# Lab notebook: a minibinder against ribosome silencing factor

The feature that stood out on this target was a tryptophan, a broad aromatic side chain on a strand, exposed enough for a binder to cover. It belongs to the ribosome silencing factor of *Marasmitruncus massiliensis*, a member of a family that attaches to the large ribosomal subunit and hinders its joining with the small one. The binder was a 92-residue minibinder. Structures and outcomes alike were computed, the effect of each change being inferred from how a structure prediction model judged the interface; nothing was measured.

Target sequence: MNALTAIEKVHAVASMLNNKKAKDITAIEIKDLTTLGDYFIIASGSSSTQVKALCDAVEDGMTSLGFEPLRVEGYQSGMWVVLDYTEIIVHLFYEQTREFYSLERLWADAPKVALKLED

Starting binder sequence: MTKEEAAREFVRIAERFLERNGAGERVEEIARLLREIVDASEEEEAEVILLVASDRTFLLELRSGDFQFGFLFMRREVVLYASFDGEPLDLR

This is the structural model for those sequences.
């Protein structure tokens, strides 16, 4: 049960983030636009402490599914944390940082992944 | 700051960060593209924005009222972007 597709991982990570009350969870398909990976997943926390907790939740959930990140960057500051899962890249922002730096505008024309998230 | 001062600062920062990451060869292209957008802008002022996740992952942007220009650096790659009046530009 460890053979998840990239899109299945996107939905799993989005659910992990939603369960921990991340804000503005957005996933965009970048595979035809850049060589960085297949998807960006972007979400916000209301504080640096919540951003670190969101990172922990994603790591724990992904480890339970059999996946480890290539890198985790920015954890100590909690302003912009990057979890690199190779084909999917998770960006977690302190919300005030995200409002000032709109990362998803880099690929405004990129297809967004429809996420089914419960409140 | 004036957009000319901001453009010089942008290039200075880009050079410093990209050279430290072995990507200094990208600076000339970035500066050339930046010049085109700065020349097209009618704004007189701009600001330089640097966001750092780590020493090898960062975002550098020059922003004014009518444009933004910058790049995301991660995984040893420069991903350029620009917009003018909110419309993405093709940087080819």
């Amino acid at each position: 049960m460890n053979a998840l597709t990239a899109i299945e991982k996107v939905h799993a990570v989005a659910s992990m983030l939603n369960n921990k009350k991340a804000k503005d969870i957005t996933a965009i398909e970048i595979k035809d636009l850049t060589t960085l990976g297949d998807y960006f997943i972007i979400a916000s926390g209301s504080s640096s402490t919540q951003v670190k907790a969101l990172c922990d939740a994603v790591e724990d959930g992904m480890t339970s599914l059999g996946f480890e990140p290539l890198r985790v960057e920015g954890y100590q500051s909690g302003m912009w944390v990057v979890l690199d899962y190779t084909e999917i890249i998770v960006h977690l922002f302190y919300e005030q940082t995200r409002e000032f730096y709109s990362l998803e505008r880099l690929w405004a024309d990129a297809p967004k992944v429809a996420l089914k998230l419960e409140d | 700051m004036t957009k000319e001062e901001a453009a010089r600062e942008f290039v200075r920062i880009a050079e410093r960060f990209l050279e430290r990451n072995g990507a200094g060869e990208r600076v000339e292209e970035i500066a050339r593209l930046l010049r085109e957008i700065v020349d097209a802008s009618e704004e007189e002022e701009a600001e330089v924005i640097l966001l750092v996740a780590s020493d090898r992952t960062f975002l550098l942007e020059l922003r004014s009222g009518d444009f933004q220009f910058g790049f995301l650096f991660m995984r040893r790659e420069v991903v350029l972007y620009a917009s003018f009046d909110g419309e993405p530009l093709d940087l080819r």

The tryptophan is Trp80 of the target. In the starting model, the binder's Leu51, Ala53, Thr57, Leu59 and Leu72 all lay against it. Around this greasy center sat charged target residues: Glu73, which took hydrogen bonds with the binder's Ser54 and Thr57; Asp84, in a salt bridge with the binder's Arg75; and Arg105, near the binder's Gln68. At the far edge, the binder's Met74 sat among the target's Leu36, Ile89 and His91.

## Round 1: I49L/A53P

Both substitutions fell on the binder's first strand. Ile49 had no steady partner on the target. Ala53 lay against Trp80 and paired backbone to backbone with the target's Gly74.

Binding to the target after I49L/A53P: reduced, tentatively, by prediction. The working design stayed as it was.

Leu49 gained contact with the target's Phe100 and Tyr101, and Pro53 kept both of alanine's contacts in the model. The contacts therefore did not explain the loss. Proline's rigidity within a strand may have contributed, but the two changes were not separated.

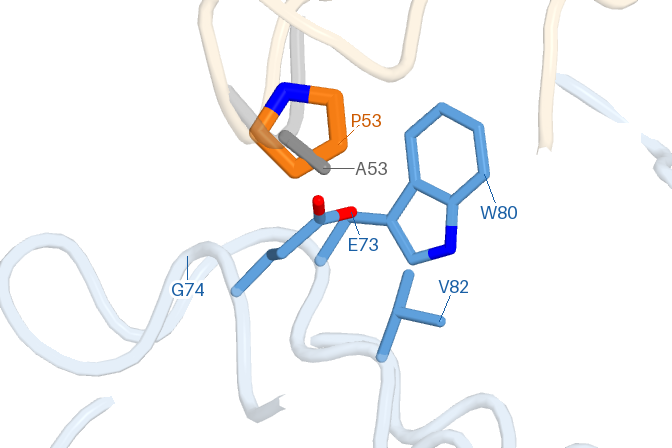
Close-up of A53P, with the old alanine in gray, the new proline in orange and the target's Glu73, Gly74, Trp80 and Val82 in blue. These views use one predicted model apiece and draw its polar contacts as dashes; a bond that most other predictions lack is treated as absent in the text.

## Round 2: S54A/F58L

Ser54, on the first strand, hydrogen-bonded to the target's Glu73 and rested against it. Phe58, on the second strand, only grazed Trp80.

Per the model, binding after S54A/F58L moved downward relative to the working design, and by a large margin. Neither substitution was kept.

Ala54 still touched Glu73 but had no hydroxyl with which to hydrogen-bond, a likely part of the cost. Leu58 grazed Trp80 much as phenylalanine had. Elsewhere, the binder's Glu61 gained a salt bridge with the target's Arg105, while Leu72 lost touch with Phe40.

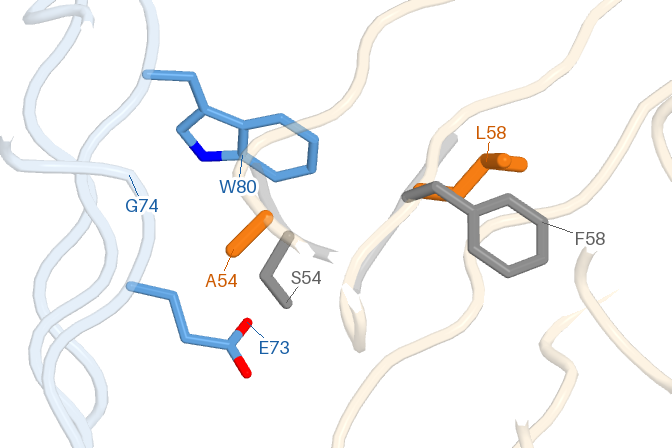
Close-up of S54A and F58L, showing the target's Glu73, Gly74 and Trp80.

## Round 3: L51V/M74I/G86D

Leu51 covered Trp80 and also reached the target's Thr97 and Tyr101. Met74, on the third strand, touched Leu36, Ile89 and His91. Gly86, in a loop, had no steady contact.

Quick pass on L51V/M74I/G86D: seemed binding-neutral in the prediction. With no gain to carry forward, the working design was unchanged.

Val51 kept Trp80 but exchanged its other two partners for Glu99. Ile74 kept Leu36 and Ile89 and lost His91. Asp86 came just within reach of Arg105. The greasy character of positions 51 and 74 survived, which probably explains why so little changed.

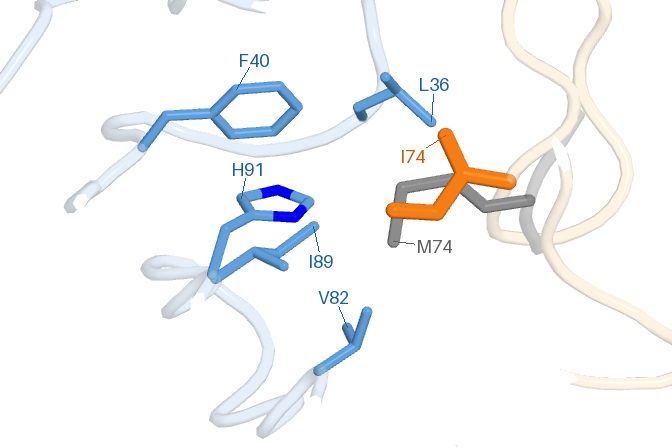
Close-up of M74I, showing the target's Leu36, Phe40, Val82, Ile89 and His91.

## Round 4: L51V/E77T

The valine at position 51 was tried again, this time with a change on the fourth strand. There Glu77 hydrogen-bonded to the target's Thr35 and lay against Leu36.

The complex formed by the target and the binder bearing L51V/E77T was predicted to be likely no different in strength from that of the working design, which stood.

Val51 kept only Trp80. Thr77 kept Leu36 but lost the hydrogen bond to Thr35, while the binder's Met74 picked up Phe40. The lost hydrogen bond apparently mattered little here, or was offset by something else.

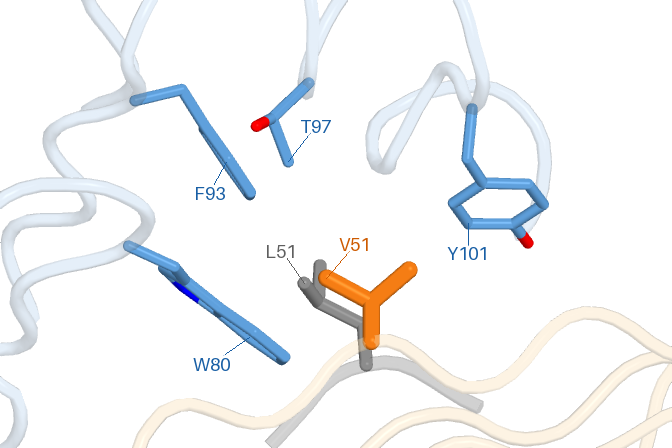
Close-up of L51V, showing the target's Trp80, Phe93, Thr97 and Tyr101.

## Round 5: Q68Y/Y81D/P88R

These three substitutions lay near the target's Arg105 and its C-terminal loop. Gln68 hydrogen-bonded to Arg105, Tyr81 lay against Leu106, and Pro88 made slight contact with Ala108 and Asp109.

Affinity class for Q68Y/Y81D/P88R: improved, as computed. All three were carried forward into a new working design.

Tyr68 kept the hydrogen bond to Arg105 and added contact along it. Asp81 formed a salt bridge with Arg105, hydrogen-bonded to Tyr101 and still touched Leu106. Arg88 hydrogen-bonded to the backbone of Leu106. The binder's Glu61 also engaged Tyr101 and Arg105. Placing negative charge beside an arginine is a likely source of the gain, though the three changes were never tested apart.

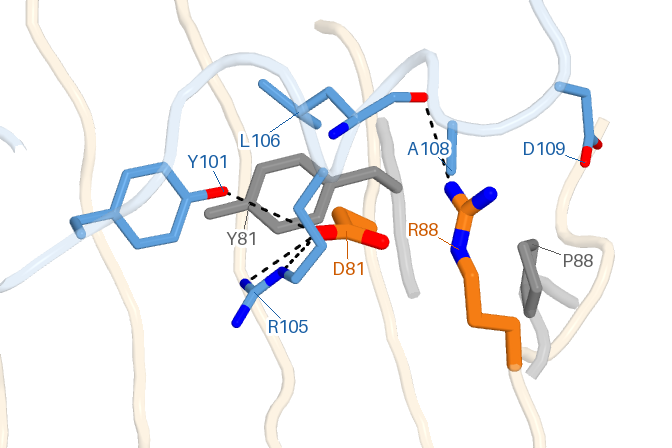
Close-up of Y81D and P88R, showing the target's Tyr101, Arg105, Leu106, Ala108 and Asp109.

## Round 6: E15R/R35Q/F58V

Glu15 and Arg35 sat on the binder's helices, without steady contact with the target. Phe58 was again the residue grazing Trp80.

Binding to the target after E15R/R35Q/F58V: heavily reduced, tentatively, by prediction. The round 5 design remained in place.

The helix residues still touched nothing on the target, and Val58 still grazed Trp80. Contacts near Arg105 did thin out, with both Glu61's salt bridge and Tyr68's hydrogen bond gone. Losing phenylalanine's bulk at position 58 may have mattered, but its direct contacts did not show why.

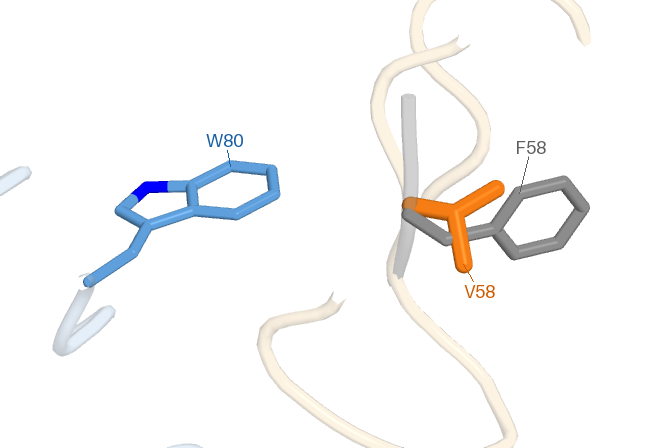
Close-up of F58V, showing the target's Trp80.

## Round 7: E61K/L80V/R88K

Glu61, on the second strand, touched Tyr101 and held a salt bridge with Arg105. Leu80 only brushed Leu106. Arg88 hydrogen-bonded to the backbone of Leu106.

Per the model, binding after E61K/L80V/R88K moved downward relative to the working design, which was retained.

Lys61 turned to the backbone of Tyr101, Val80 lost its slight contact, and Lys88 kept arginine's hydrogen bond. The clearest difference was at position 61, where a positive side chain could no longer pair with Arg105. That probably counted against the variant.

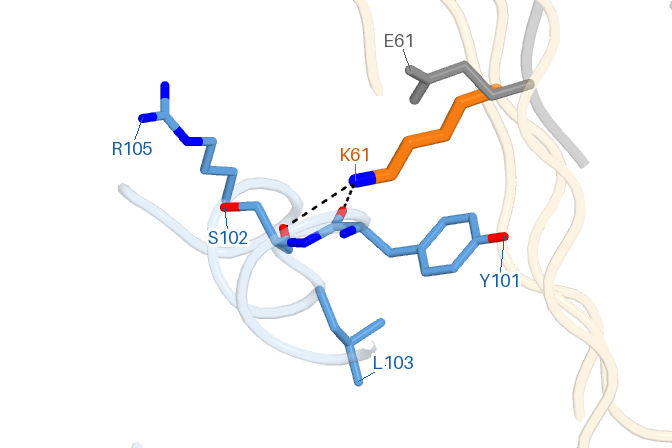
Close-up of E61K, showing the target's Tyr101, Ser102, Leu103 and Arg105.

## Round 8: Y68P/M74D/D81Y

Tyr68 and Asp81 both engaged Arg105, and D81Y restored the starting residue at that position. Met74 now lay among Leu36, Phe40, Ile89 and His91.

Quick pass on Y68P/M74D/D81Y: seemed to hurt predicted binding badly. None of it was adopted.

The model gave no trustworthy placement for this variant, so no new contacts could be read. A charged aspartate in Met74's largely greasy surroundings is a plausible culprit, but the other two changes also disturbed the Arg105 contacts.

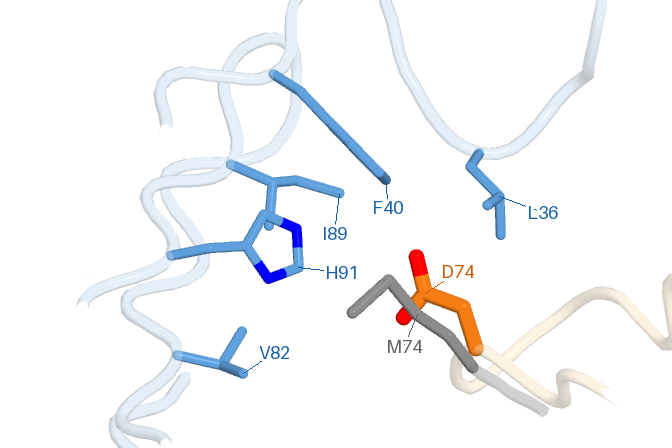
Close-up of M74D, the variant laid onto the earlier design's pose, with the target's Leu36, Phe40, Val82, Ile89 and His91.

## Round 9: A53G/E61D/M74S

Ala53 touched Trp80 and paired with Gly74 through the backbone. Glu61 held Arg105, and Met74 filled the same greasy site as before.

The complex formed by the target and the binder bearing A53G/E61D/M74S was predicted to be likely much looser than with the working design, which stayed put.

Again the model settled on no reliable arrangement, leaving the new contacts unknown. All three side chains became smaller. Serine, short and polar, seems a poor replacement for methionine among greasy neighbors, though the blame could not be assigned to it alone.

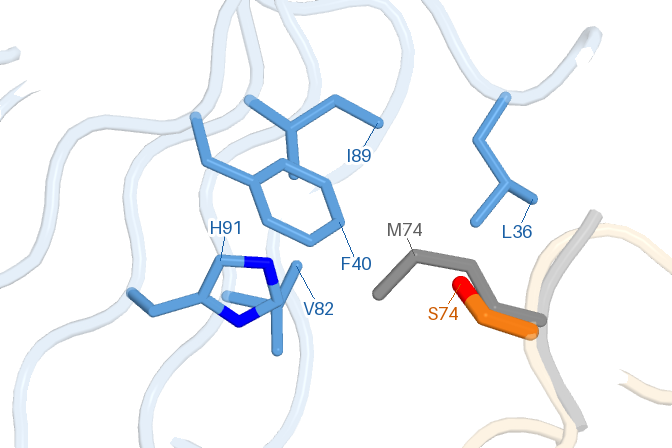
Close-up of M74S, showing the target's Leu36, Phe40, Val82, Ile89 and His91.

## Round 10: A53T/V79M/R92Q

Ala53 was changed once more. Val79, on the fourth strand, lay against Trp107, and Arg92, near the binder's end, just reached Leu33.

Affinity class for A53T/V79M/R92Q: badly compromised, as computed. The working design carried on without these changes.

Thr53 hydrogen-bonded to Glu73 and still touched Trp80, but the backbone pairing with Gly74 was gone. Met79 left Trp107 for Thr34 and Leu36, and Gln92 touched nothing steadily. Threonine's extra bulk may have disturbed the strand pairing, with the other changes adding to the uncertainty.

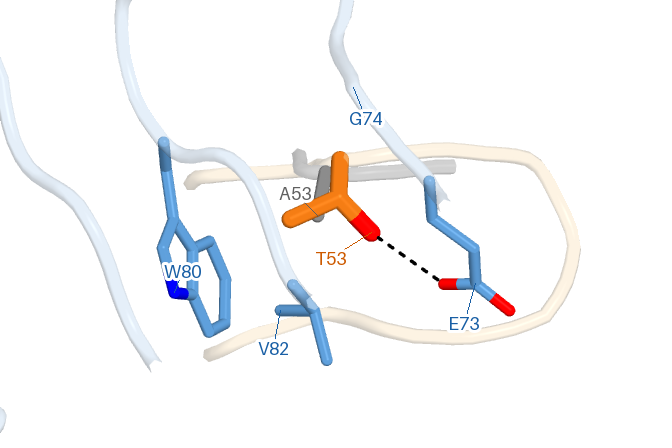
Close-up of A53T, showing the target's Glu73, Gly74, Trp80 and Val82.

## Round 11: S54D/R88A

Ser54 was still hydrogen-bonded to Glu73, and Arg88 to the backbone of Leu106.

Binding to the target after S54D/R88A: strongly reduced, tentatively, by prediction. Both substitutions were dropped.

Asp54 stayed close to Glu73, now as one negative charge facing another, and Ala88 reached nothing steadily. Charge repulsion at position 54 is a likely reason for part of the loss, alongside the missing arginine.

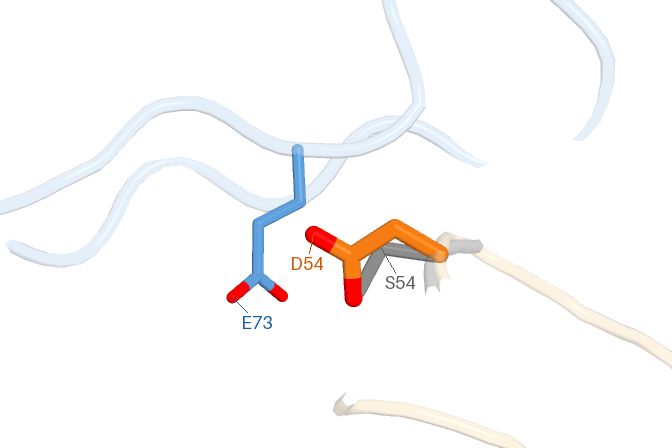
Close-up of S54D, showing the target's Glu73.

## Round 12: L51Q/R56Y/Y68E

Leu51 covered Trp80, Thr97 and Tyr101. Arg56, in a loop, sat near the target's like-charged Arg71. Tyr68 engaged Arg105.

Per the model, binding after L51Q/R56Y/Y68E moved downward relative to the working design, so the earlier residues were kept.

Gln51 held Trp80 and hydrogen-bonded to the backbone of Glu99. Tyr56 grazed Glu73, and Glu68 gained a salt bridge with Arg105. Those gains came with losses elsewhere, including Ala53's pairing with Gly74. A polar glutamine probably suited Trp80 less well than leucine, but this was not isolated.

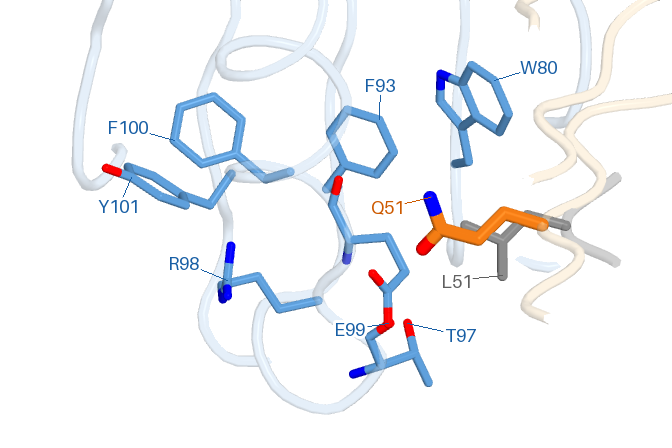
Close-up of L51Q, showing the target's Trp80, Phe93, Thr97, Arg98, Glu99, Phe100 and Tyr101.

## Round 13: I49L/R75Y/E77K

Ile49 now touched Phe100. Arg75, in a loop, made a salt bridge with Asp84 and hydrogen bonds to the backbone of Leu36 and Thr86. Glu77 hydrogen-bonded to Thr35.

Quick pass on I49L/R75Y/E77K: seemed to hurt predicted binding severely. The working design was left alone.

Leu49 added Tyr101, and Lys77 kept glutamate's contacts. Tyr75, however, touched only Arg71. An uncharged tyrosine cannot form arginine's salt bridge with Asp84, the most likely reason for the drop.

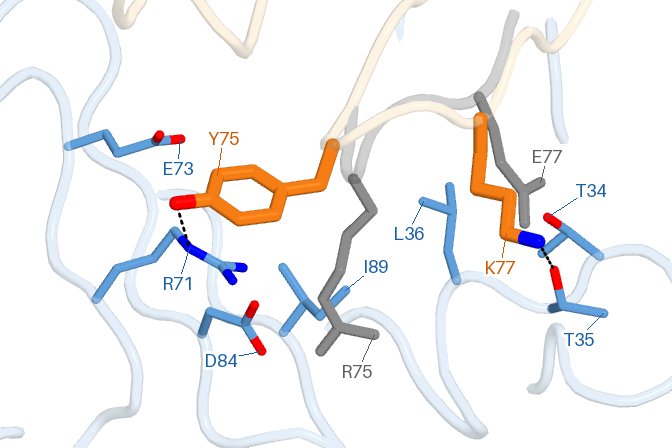
Close-up of R75Y and E77K, showing the target's Thr34, Thr35, Leu36, Arg71, Glu73, Asp84 and Ile89.

## Round 14: E77L/L80Y/R88M

Glu77 held Thr35 and Leu36, Leu80 brushed Leu106, and Arg88 hydrogen-bonded to that residue's backbone.

The complex formed by the target and the binder bearing E77L/L80Y/R88M was predicted to be likely looser than with the working design, which therefore persisted.

Leu77 lost all steady contact. Tyr80 settled against Leu106, and Met88 against Leu33, Leu106 and Trp107. The added greasy contact evidently did not compensate in the model, perhaps because two charged side chains had been given up.

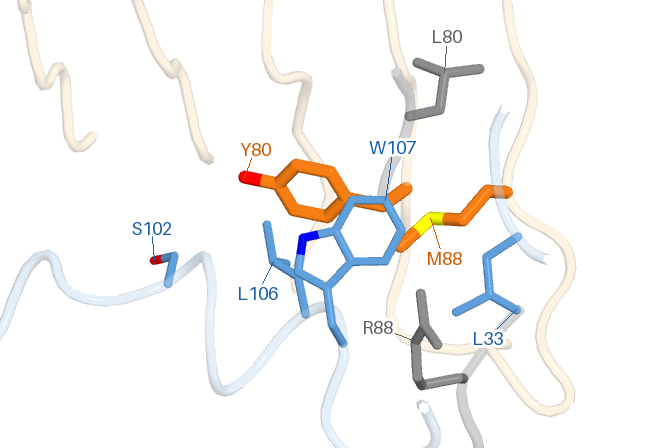
Close-up of R88M and L80Y, the old binder laid onto the new pose, with the target's Leu33, Ser102, Leu106 and Trp107.

## Round 15: F58I/M74S

Phe58 grazed Trp80, and Met74 lay among Leu36, Phe40, Ile89 and His91.

Affinity class for F58I/M74S: severely compromised, as computed. Neither change entered the working design.

No dependable pose emerged, so the contacts could not be compared. Exchanging greasy methionine for polar serine likely contributed, as may the smaller side chain at position 58.

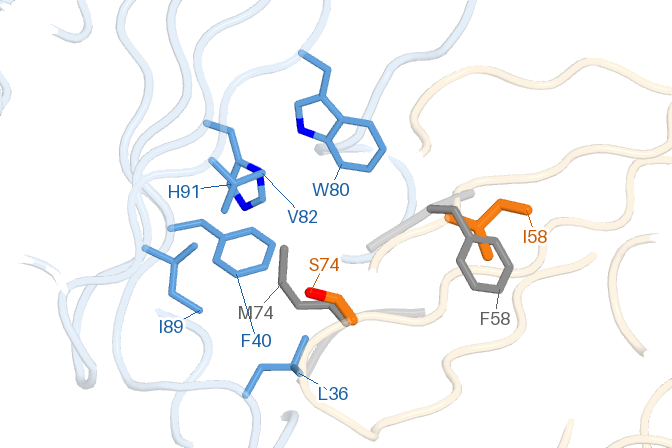
Close-up of M74S and F58I, the variant laid onto the earlier design's pose, with the target's Leu36, Phe40, Trp80, Val82, Ile89 and His91.

## Round 16: I49H/L72F

Ile49 touched Phe100. Leu72, on the third strand, lay against Trp80, Leu103, Leu106 and Trp107.

Binding to the target after I49H/L72F: improved, tentatively, by prediction. Both substitutions joined those of round 5 in the new working design.

His49 reached Phe100 and Tyr101. Phe72 kept Trp80, Leu103 and Trp107, gave up Leu106, and gained Leu36 and Phe40. Glu61 exchanged its salt bridge with Arg105 for a hydrogen bond to the backbone of Ser102. A larger aromatic side chain among greasy residues is a reasonable explanation, though histidine's share is unknown.

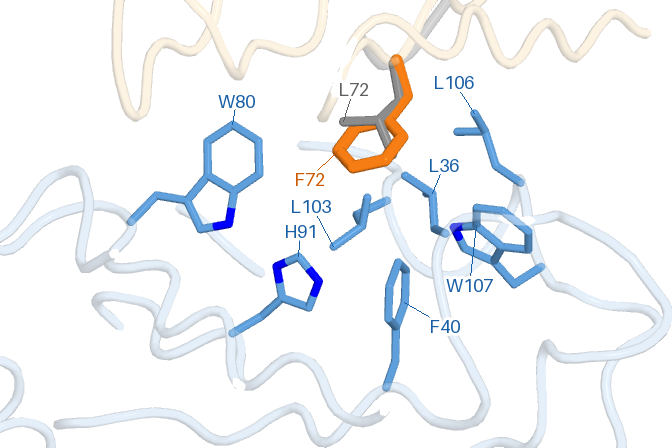
Close-up of L72F, showing the target's Leu36, Phe40, Trp80, His91, Leu103, Leu106 and Trp107.

## Round 17: F58V/A82G

Phe58 again grazed Trp80, while Ala82, on the fourth strand, made slight contact with Arg105.

Per the model, binding after F58V/A82G moved downward relative to the working design, and the round 16 design stood.

Val58 still grazed Trp80, and Gly82 lost its slight contact. As before, the contacts alone did not explain the loss; both side chains had simply become smaller.

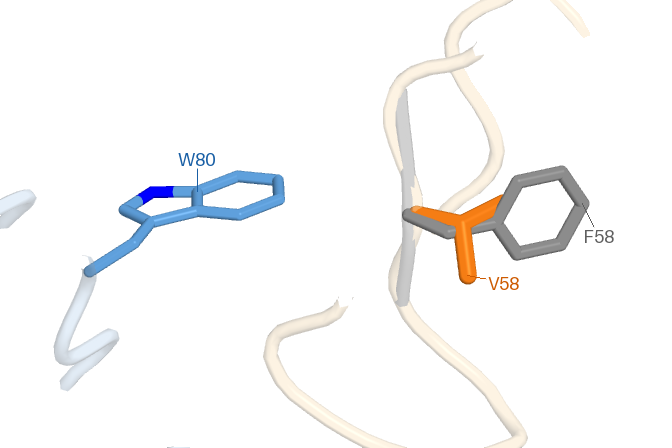
Close-up of F58V, showing the target's Trp80.

## The resulting design

The best design by prediction was the one from round 16, carrying I49H, L72F, Q68Y, Y81D and P88R. It was predicted to bind better than the start, with a confidently modelled interface. Whether it binds in reality is unknown.

Final binder sequence: MTKEEAAREFVRIAERFLERNGAGERVEEIARLLREIVDASEEEEAEVHLLVASDRTFLLELRSGDFYFGFFFMRREVVLDASFDGERLDLR

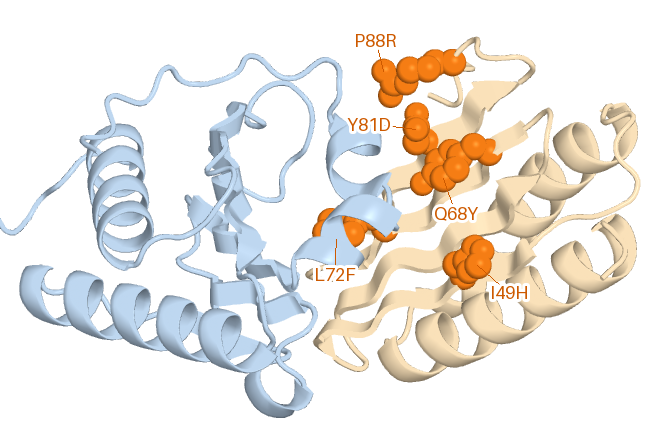
The whole final complex, with the target in pale blue, the binder in pale orange and the side chains that differ from the start as orange spheres.

## What this target wants from a binder

The predictions favor a greasy center over the target's Trp80. Position 51 tolerated leucine or valine, while glutamine appeared only in a weaker variant. Position 72 did well with phenylalanine, which spanned Trp80, Leu36, Phe40, Leu103 and Trp107. Position 74 wants a greasy side chain: isoleucine was tolerated alongside other changes, whereas every variant with aspartate or serine fell sharply. Phenylalanine is best left at position 58, since leucine, valine and isoleucine all appeared in losing combinations, for reasons the contacts did not reveal.

Around that center, charge should be matched. Near the target's Glu73, position 54 favors a small hydroxyl-bearing serine over alanine or aspartate. Arginine at 75 suits Asp84. Near Arg105, tyrosine at 68 and aspartate at 81 came with a predicted gain, but a salt bridge there was no guarantee, as Y68E showed in its combination. Arginine at 88 ended up paired with Asp109, and lysine, alanine and methionine all appeared in weaker variants.

Alanine at 53 is the cautious choice beside Gly74, as proline, glycine and threonine each accompanied losses. Position 77 looked more forgiving, at least toward threonine. Most of these lessons come from substitutions made together, so they are leads to test one at a time.